Reshaping a nanobody against an Actinomycetospora methyltransferase domain-containing protein

The starting design is a 124-residue nanobody that sits against two helices and the neighboring loops of a methyltransferase domain-containing protein from Actinomycetospora. Nothing here was measured: every structure and every effect on binding is a computer prediction.

Target: MSDVLTFSREFVRSPWTTASPWPTSTAACDVALAPLPDHGDPVVLELGAGAGATSAVVQRRLGGRGRHLAVEVNPRLAAVLAARFPAVEVLRDDAVDALAGLAARGERVDLVVSTLPLSLAEDRGFLAAAGALLTPTGALTQVQHSWARLLPWARAAERALHEAFEEVVVSRTIWRNAPPATVTLARRPRR

Starting nanobody: QVQLQESGGGLEQAGDSLRLSCAASGLTFSKYSMGWFRQAPGKEREFVAYISAKRGNTYYTNSVKGRFTISRDNAKNTVYLQMNSLKPEDTAVYYCARISLRSVRGNAPFEFYWGQGTQVTVSS

Computed backbone of the complex, before any changes:
């Protein structure tokens, strides 16, 4: 297993993934986790967990409640995640295969939190599959750089989200993130 | 189009081992996650084991963990279920399934393609 700092340095092209994620990452995570209830035993599915910046916030919010599944395709990052958070069910798979496995097992989730690339987020089949795993009151949130909304990918992703979900809302710009970020919330998956 | 044919079922004693095979027809077998399910008399079909397409990651229902092993051979378009330490409660028809995301809106967003099933009977 490689050094976590080495992985962080090699992948830092965006300030929001830097070694000090709490001040910046906490603000974005708070918005992305807004649909997470502070009661009961919710099931949280994290897509693209990386080294666990968002996972740490999810774990704190859950406080031992519910279940936390985290999907990370990179085996080294998945191993880091598993070592850092023993209570997290780490799925060392790509997101499509992980969703298929959850469906095969009959799993339902209350919140999907995604930091996956917008190109995957625009896939209607993927978004419909994620929606199908949600409970009726569940939600999906997608974190992205605010400047990414200027890219052609953003229009395609927004269309795909609206086709898959009845309610789609984009947050204000989160300036306390480096770089600034927005969060898209989707609820009530279409039947 | 997709055809899945299970084989290897039979009558076994408790504690014995048995290996099921599922031969798939189709040029894209390696692209799909595969699963084993079972249906005991009078019960609904239940999940047994799953193997992912890209990473080959495996998942098992709790009652079979440590006893059953799913594997795949993409060169032979075959998925296997090695069943060790068989128990009478493992008696069921075992089904192989290919699992994919549905590309067209309509029914459920996941497509399950089922085989014909193979009977496994375990006597005490």
């Amino acid at each position: 297993m490689s050094d976590v700092l080495t992985f962080s340095r090699e992948f830092v092209r965006s300030p929001w993934t830097t070694a000090s994620p709490w001040p910046t990452s906490t603000a974005a995570c708070d918005v992305a986790l807004a649909p997470l209830p502070d009661h009961g035993d919710p099931v949280v599915l994290e897509l693209g967990a990386g080294a666990g910046a968002t996972s740490a916030v999810v774990q704190r919010r859950l406080g031992g409640r519910g279940r936390h599944l985290a999907v990370e395709v990179n085996p080294r990052l998945a191993a880091v995640l598993a070592a850092r958070f023993p209570a997290v069910e780490v799925l060392r798979d790509d997101a499509v295969d992980a969703l298929a496995g959850l469906a095969a097992r009959g799993e339902r989730v209350d919140l999907v939190v995604s930091t996956l690339p917008l190109s995957l987020a625009e896939d209607r089949g993927f978004l419909a599959a994620a929606g199908a795993l949600l409970t009726p009151t569940g939600a999906l949130t997608q974190v992205q750089h605010s400047w990414a909304r200027l890219l052609p990918w953003a229009r395609a992703a927004e269309r795909a989200l609206h086709e898959a979900f009845e309610e789609v809302v984009v947050s204000r710009t989160i300036w306390r993130n480096a770089p600034p970020a927005t969060v898209t919330l989707a609820r009530r998956p279409r039947r | 189009q997709v055809q899945l044919q299970e084989s290897g079922g039979g009558l076994e004693q408790a504690g014995d081992s048995l290996r099921l095979s599922c031969a798939a027809s189709g040029l894209t077998f390696s692209k799909y996650s595969m699963g084993w399910f079972r249906q005991a008399p009078g019960k609904e079909r239940e999940f047994v084991a799953y193997i992912s397409a890209k990473r080959g990651n495996t998942y098992y229902t709790n009652s079979v963990k440590g006893r059953f092993t799913i594997s795949r051979d993409n060169a032979k378009n075959t998925v296997y279920l090695q069943m060790n330490s068989l128990k009478p409660e493992d008696t069921a028809v075992y089904y192989c399934a290919r699992i994919s995301l549905r590309s067209v809106r309509g029914n459920a967003p996941f497509e399950f393609y089922w085989g014909q099933g193979t009977q496994v009977t375990v006597s005490s």

Numbering runs sequentially along each chain, not by an antibody scheme. The nanobody's CDR2 loop meets an acidic patch formed by target D93, D94 and D97. Its CDR3 loop and framework residues F37 and F47 cover a helical surface rich in alanine, including target A100, A103, A104 and A129. All replacements are in the nanobody, and each design is built on the current lead, initially this one.

1. What does S33->N in CDR1 do? Computed binding goes up. The serine only grazes target D97, whereas asparagine hydrogen-bonds to it and packs against both it and target A100. The longer amide probably suits the distance to the carboxylate better. This design becomes the current lead.

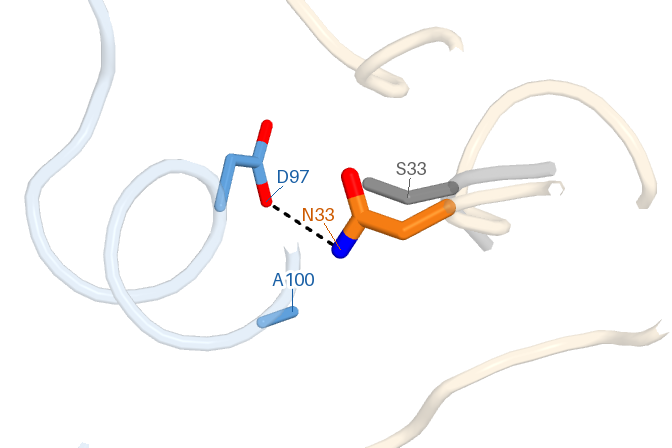
S33->N beside target D97 and A100, with the old side chain in gray, the new one in orange and target residues in blue. Each close-up shows one of several predicted models, with close polar atoms joined by dashes; the text goes by what most predictions agree on, which may be fewer bonds.

2. What happens with N57->S in CDR2 and L101->F in CDR3? Computed binding goes down, so neither is kept. Serine preserves the asparagine's hydrogen bonds to target D93 and the backbone of target R92. Phenylalanine retains the leucine's contacts with target V96 and A129, trading G125 for L99. These small differences do not explain the drop.

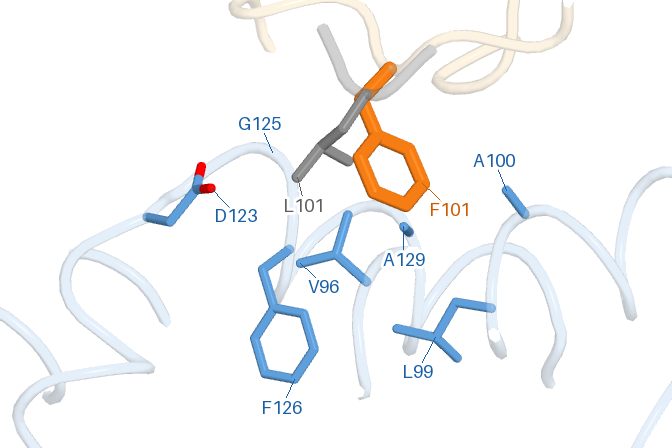
L101->F near target V96, L99, G125 and A129.

3. How do Y59->R in CDR2, with N107->S and P109->I in CDR3, compare with the current lead? Computed binding holds level, and the lead stays. Arginine gives up the tyrosine's packing on target L91 and forms a salt bridge with target E89, but lies near the like charge of target R105. Position 107 still touches target R191, while isoleucine largely loses the proline's contact with target A129 and A132. Gains and losses may cancel.

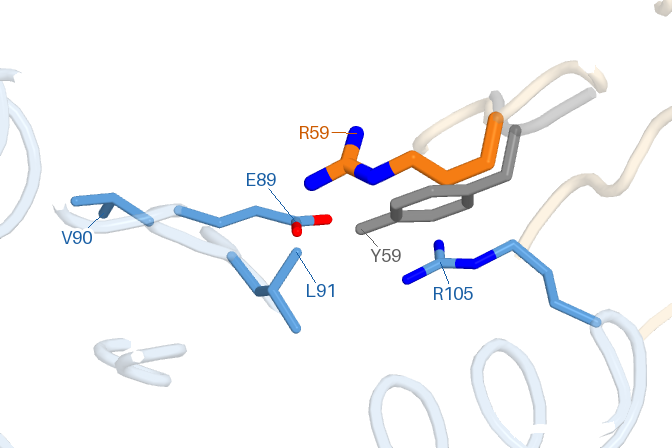
Y59->R among target E89, L91 and R105.

4. What follows from R55->L in CDR2 together with F110->W in CDR3? Computed binding rises. Leucine loses the arginine's hydrogen bond to the backbone of target V73, but packs on target R92 as well as D93. Tryptophan keeps the phenylalanine's contacts with target L99, A100, A103 and A129, and adds a hydrogen bond to the A129 backbone. A broad ring with an NH donor plausibly suits small side chains that leave backbone accessible, though either replacement could be responsible. Both enter the current lead.

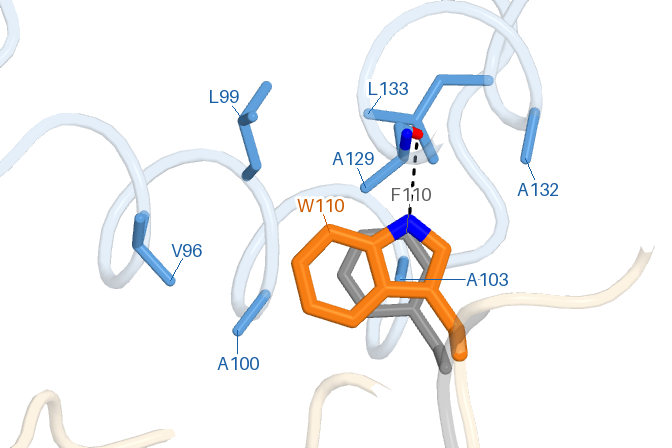
F110->W against target L99, A100, A103 and A129.

5. Next come L55->F in CDR2 and I99->L and R105->Y in CDR3: what is their effect? Computed binding falls steeply, and the design is dropped. In the current lead, L55 packs on target R92 and D93, I99 rests on target A100 and A104, and the nanobody's R105 forms a salt bridge with target E163. The new design cannot be placed reliably on the target, so there are no new contacts to compare. Extra bulk, altered branching or the lost charge could each matter.

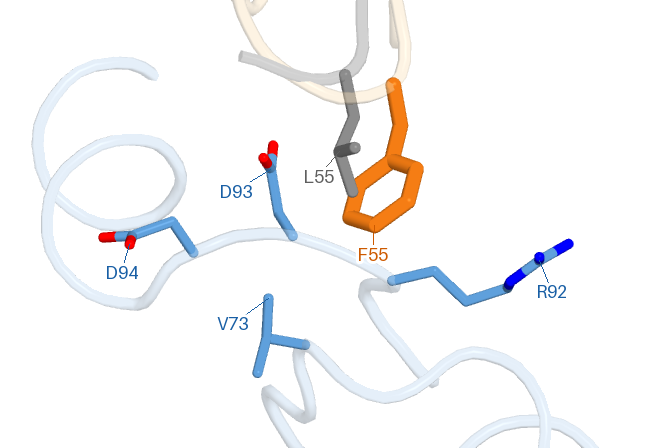
L55->F near target V73, R92, D93 and D94.

6. What about N107->Y alone? Computed binding is essentially unchanged, and asparagine stays. It brushes target R191, and tyrosine merely brushes target A164 instead. This CDR3 position seems too peripheral for a ring to find much to cover.

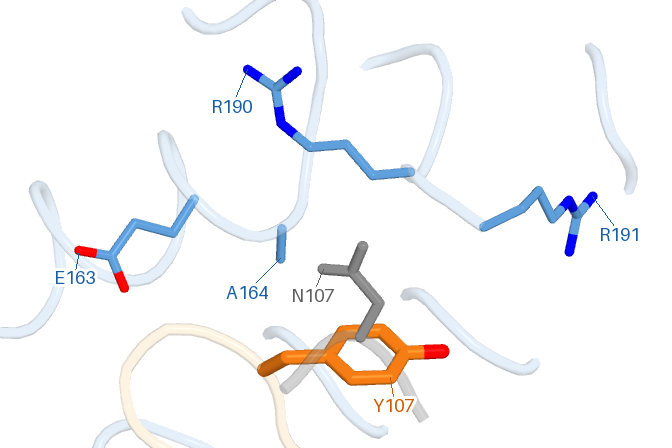
N107->Y near target E163, A164, R190 and R191.

7. How does L101->F fare by itself? Computed binding stays about where it was, so the current lead stands. Leucine packs on target V96, D123 and A129, while phenylalanine packs on target A128 and A129. The ring appears to exchange one patch of contact for a comparable one.

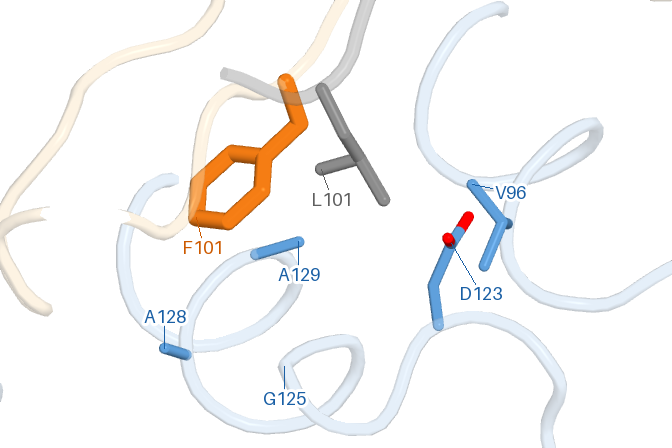
L101->F among target V96, D123, A128 and A129.

8. What results from Y50->N in CDR2 with W110->Y? There is no clear change in computed binding, and neither is adopted. Position 50 loses its packing on target A100 and G101 and its hydrogen bonds to the D97 and G101 backbones, bonding to target R105 instead. Nanobody N33 and A53 pick up bonds to target D97, which may compensate. Tyrosine at 110 keeps the tryptophan's contacts, including the bond to the target A129 backbone, and reaches target L133. It appears able to fill the same role.

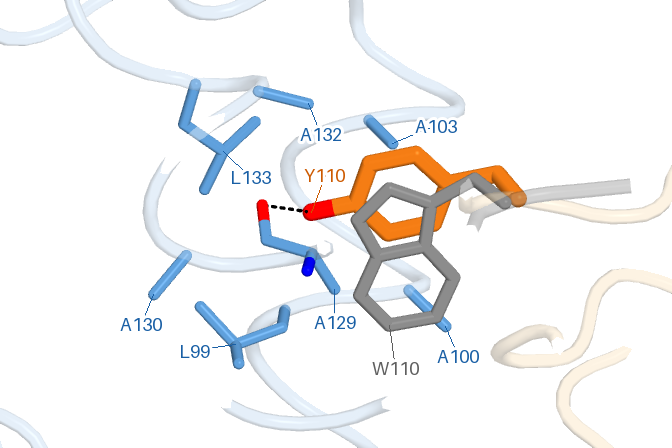
W110->Y beside target L99, A100, A103, A129 and L133.

9. Where do Y59->F and I99->Q take the design? Computed binding drops sharply, and both are discarded. Phenylalanine keeps contact with target R105 but not L91. Glutamine hydrogen-bonds to the backbone of target A100 but loses the isoleucine's packing on A104, and nanobody N33 loses its hold on target D97 and A100. A polar group on this nonpolar surface may disturb its neighbors, although the two replacements cannot be separated.

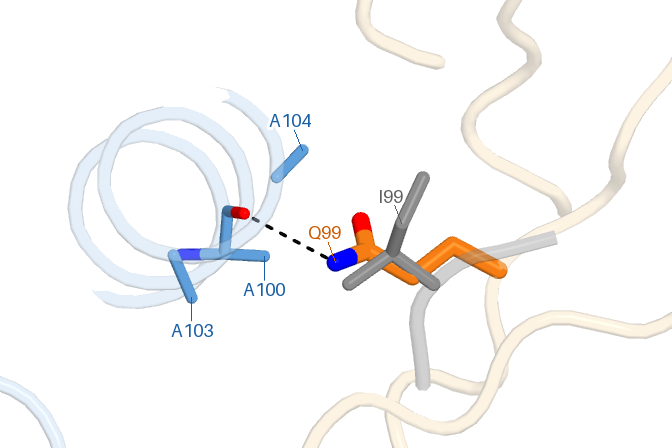
I99->Q facing target A100, A103 and A104.

10. What does N57->S do on its own? Computed binding hardly moves, and the current lead is retained. Serine loses the hydrogen bond to target D93 but still packs against it and still bonds to the backbone of target R92. Either small polar side chain seems adequate here.

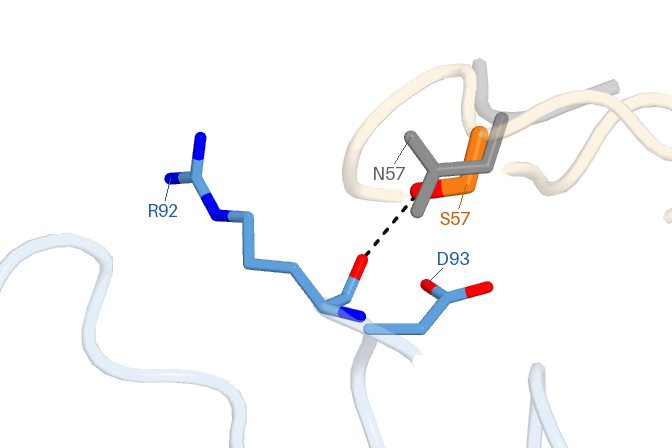
N57->S next to target R92 and D93.

11. How does the design respond to P109->L and W110->Q? Computed binding goes down a long way, so the pair is set aside. Leucine makes no stable contact where proline lay on target A129 and A132. Glutamine touches only target A103, giving up L99, A100, A129 and the backbone hydrogen bond. Nanobody N33 and I99 also lose target A100, and F37 loses target A104. Removing the ring is the likelier cause, since it covers so much surface, but that is an inference.

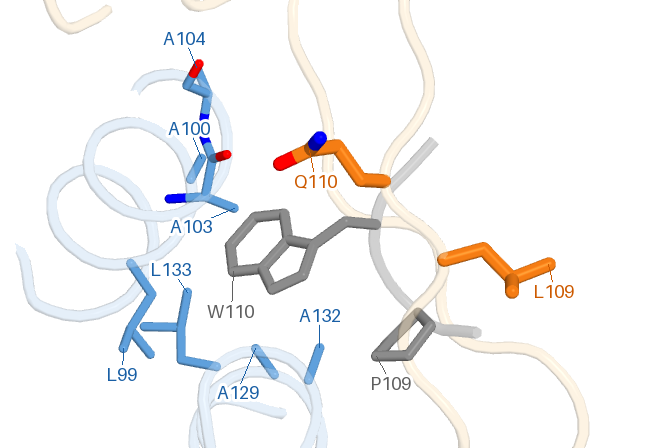
W110->Q and P109->L near target L99, A100, A103, A129 and A132.

12. What is the effect of Y59->G together with F112->D in CDR3? A large fall in computed binding leaves the current lead in place. Position 59 loses target L91 and R105, and position 112 loses target A104. The nanobody shifts, breaking the bond from its N33 to target D97 and the contact between its F37 and target A104. Glycine has no side chain to pack, and aspartate is costly to bury against alanine, so both may contribute.

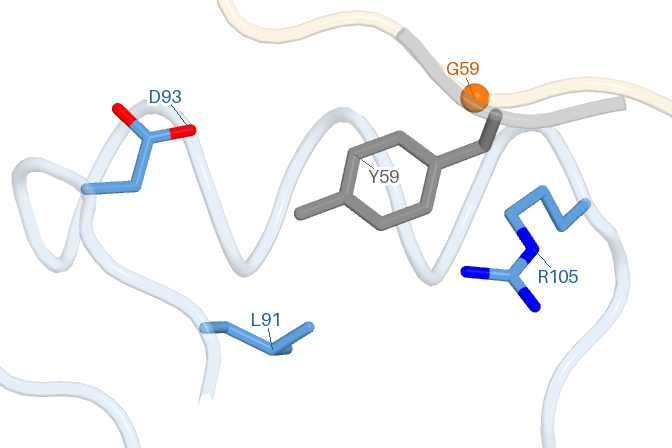
Y59->G near target L91, D93 and R105.

13. What does L55->A change? Computed binding remains much the same, and leucine is kept. Alanine still touches target D93 but no longer reaches R92. The leucine's extra packing therefore seems to add little, which hints that tryptophan supplied the gain in design 4.

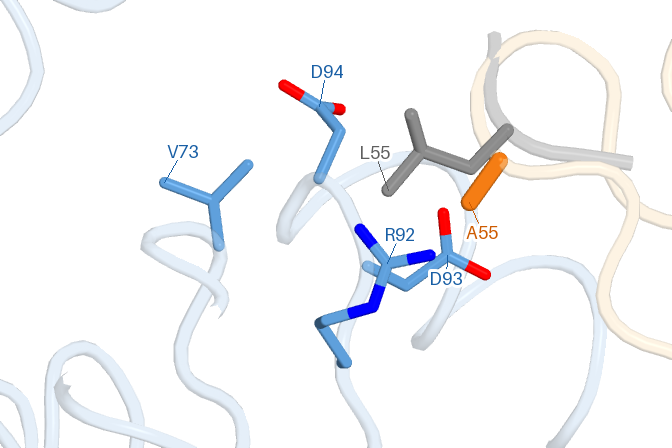
L55->A beside target R92 and D93.

14. And A108->S in CDR3? It makes no real difference to computed binding and is not carried forward. Neither side chain keeps a contact with the target, so the added hydroxyl presumably has no partner there.

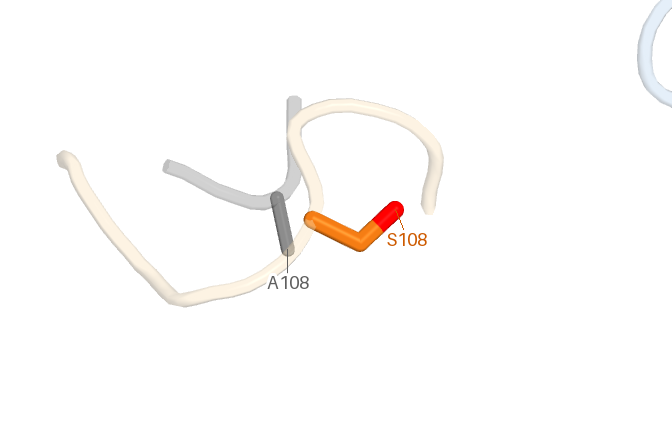
A108->S, with no target residue close enough to draw.

15. What happens when N57->S, L101->F and P109->G are combined? Computed binding goes up, making this the current lead. S57 and F101 make the same contacts as in designs 10 and 7. Glycine gives up the proline's packing on target A129 and A132, while nanobody W110 now reaches target L133. A more flexible loop may let the tryptophan settle further. The first two replacements were neutral singly and unfavorable together on an earlier lead, which points toward glycine, but it was never tried alone.

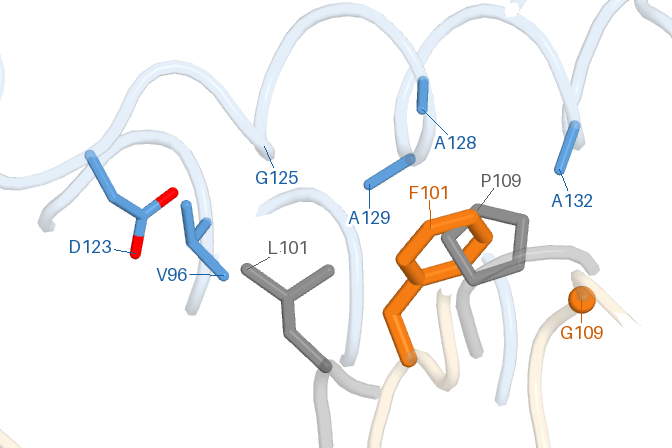
L101->F and P109->G near target V96, A128, A129 and A132.

Design 15 is the best overall, with computed binding far above the start and a confidently modelled interface. It carries S33->N, R55->L, N57->S, L101->F, P109->G and F110->W.

Final nanobody: QVQLQESGGGLEQAGDSLRLSCAASGLTFSKYNMGWFRQAPGKEREFVAYISAKLGSTYYTNSVKGRFTISRDNAKNTVYLQMNSLKPEDTAVYYCARISFRSVRGNAGWEFYWGQGTQVTVSS

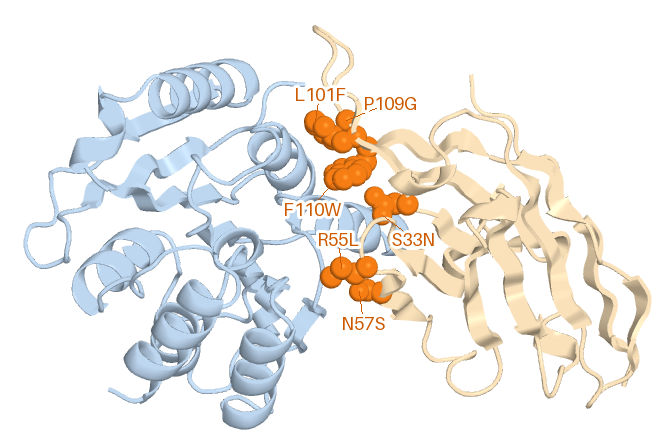
The final complex, with the target in pale blue, the nanobody in pale orange and side chains that differ from the start as orange spheres.

For this target, the predictions favor nonpolar cover over the helices and polar partners for the acidic patch. Nanobody position 110 suits an aromatic ring that can donate a hydrogen bond to the target A129 backbone, with tryptophan in the best design and tyrosine a possible alternative. Nanobody I99, F112, F37 and F47 supply hydrophobic contact around target A104. At the acidic patch, asparagine at 33 is favored for bonding to target D97, supported by nanobody S52 and K54.

Position 55 accepts leucine or alanine, 57 a small polar residue, and 101 leucine or phenylalanine, depending on context. Glycine at 109 may help, while the replacements at 107 and 108 offer nothing clear. The predictions argue against polar or charged side chains at 99 and 112, removing the ring at 110, and stripping 59 to glycine, although each was seen only alongside another replacement.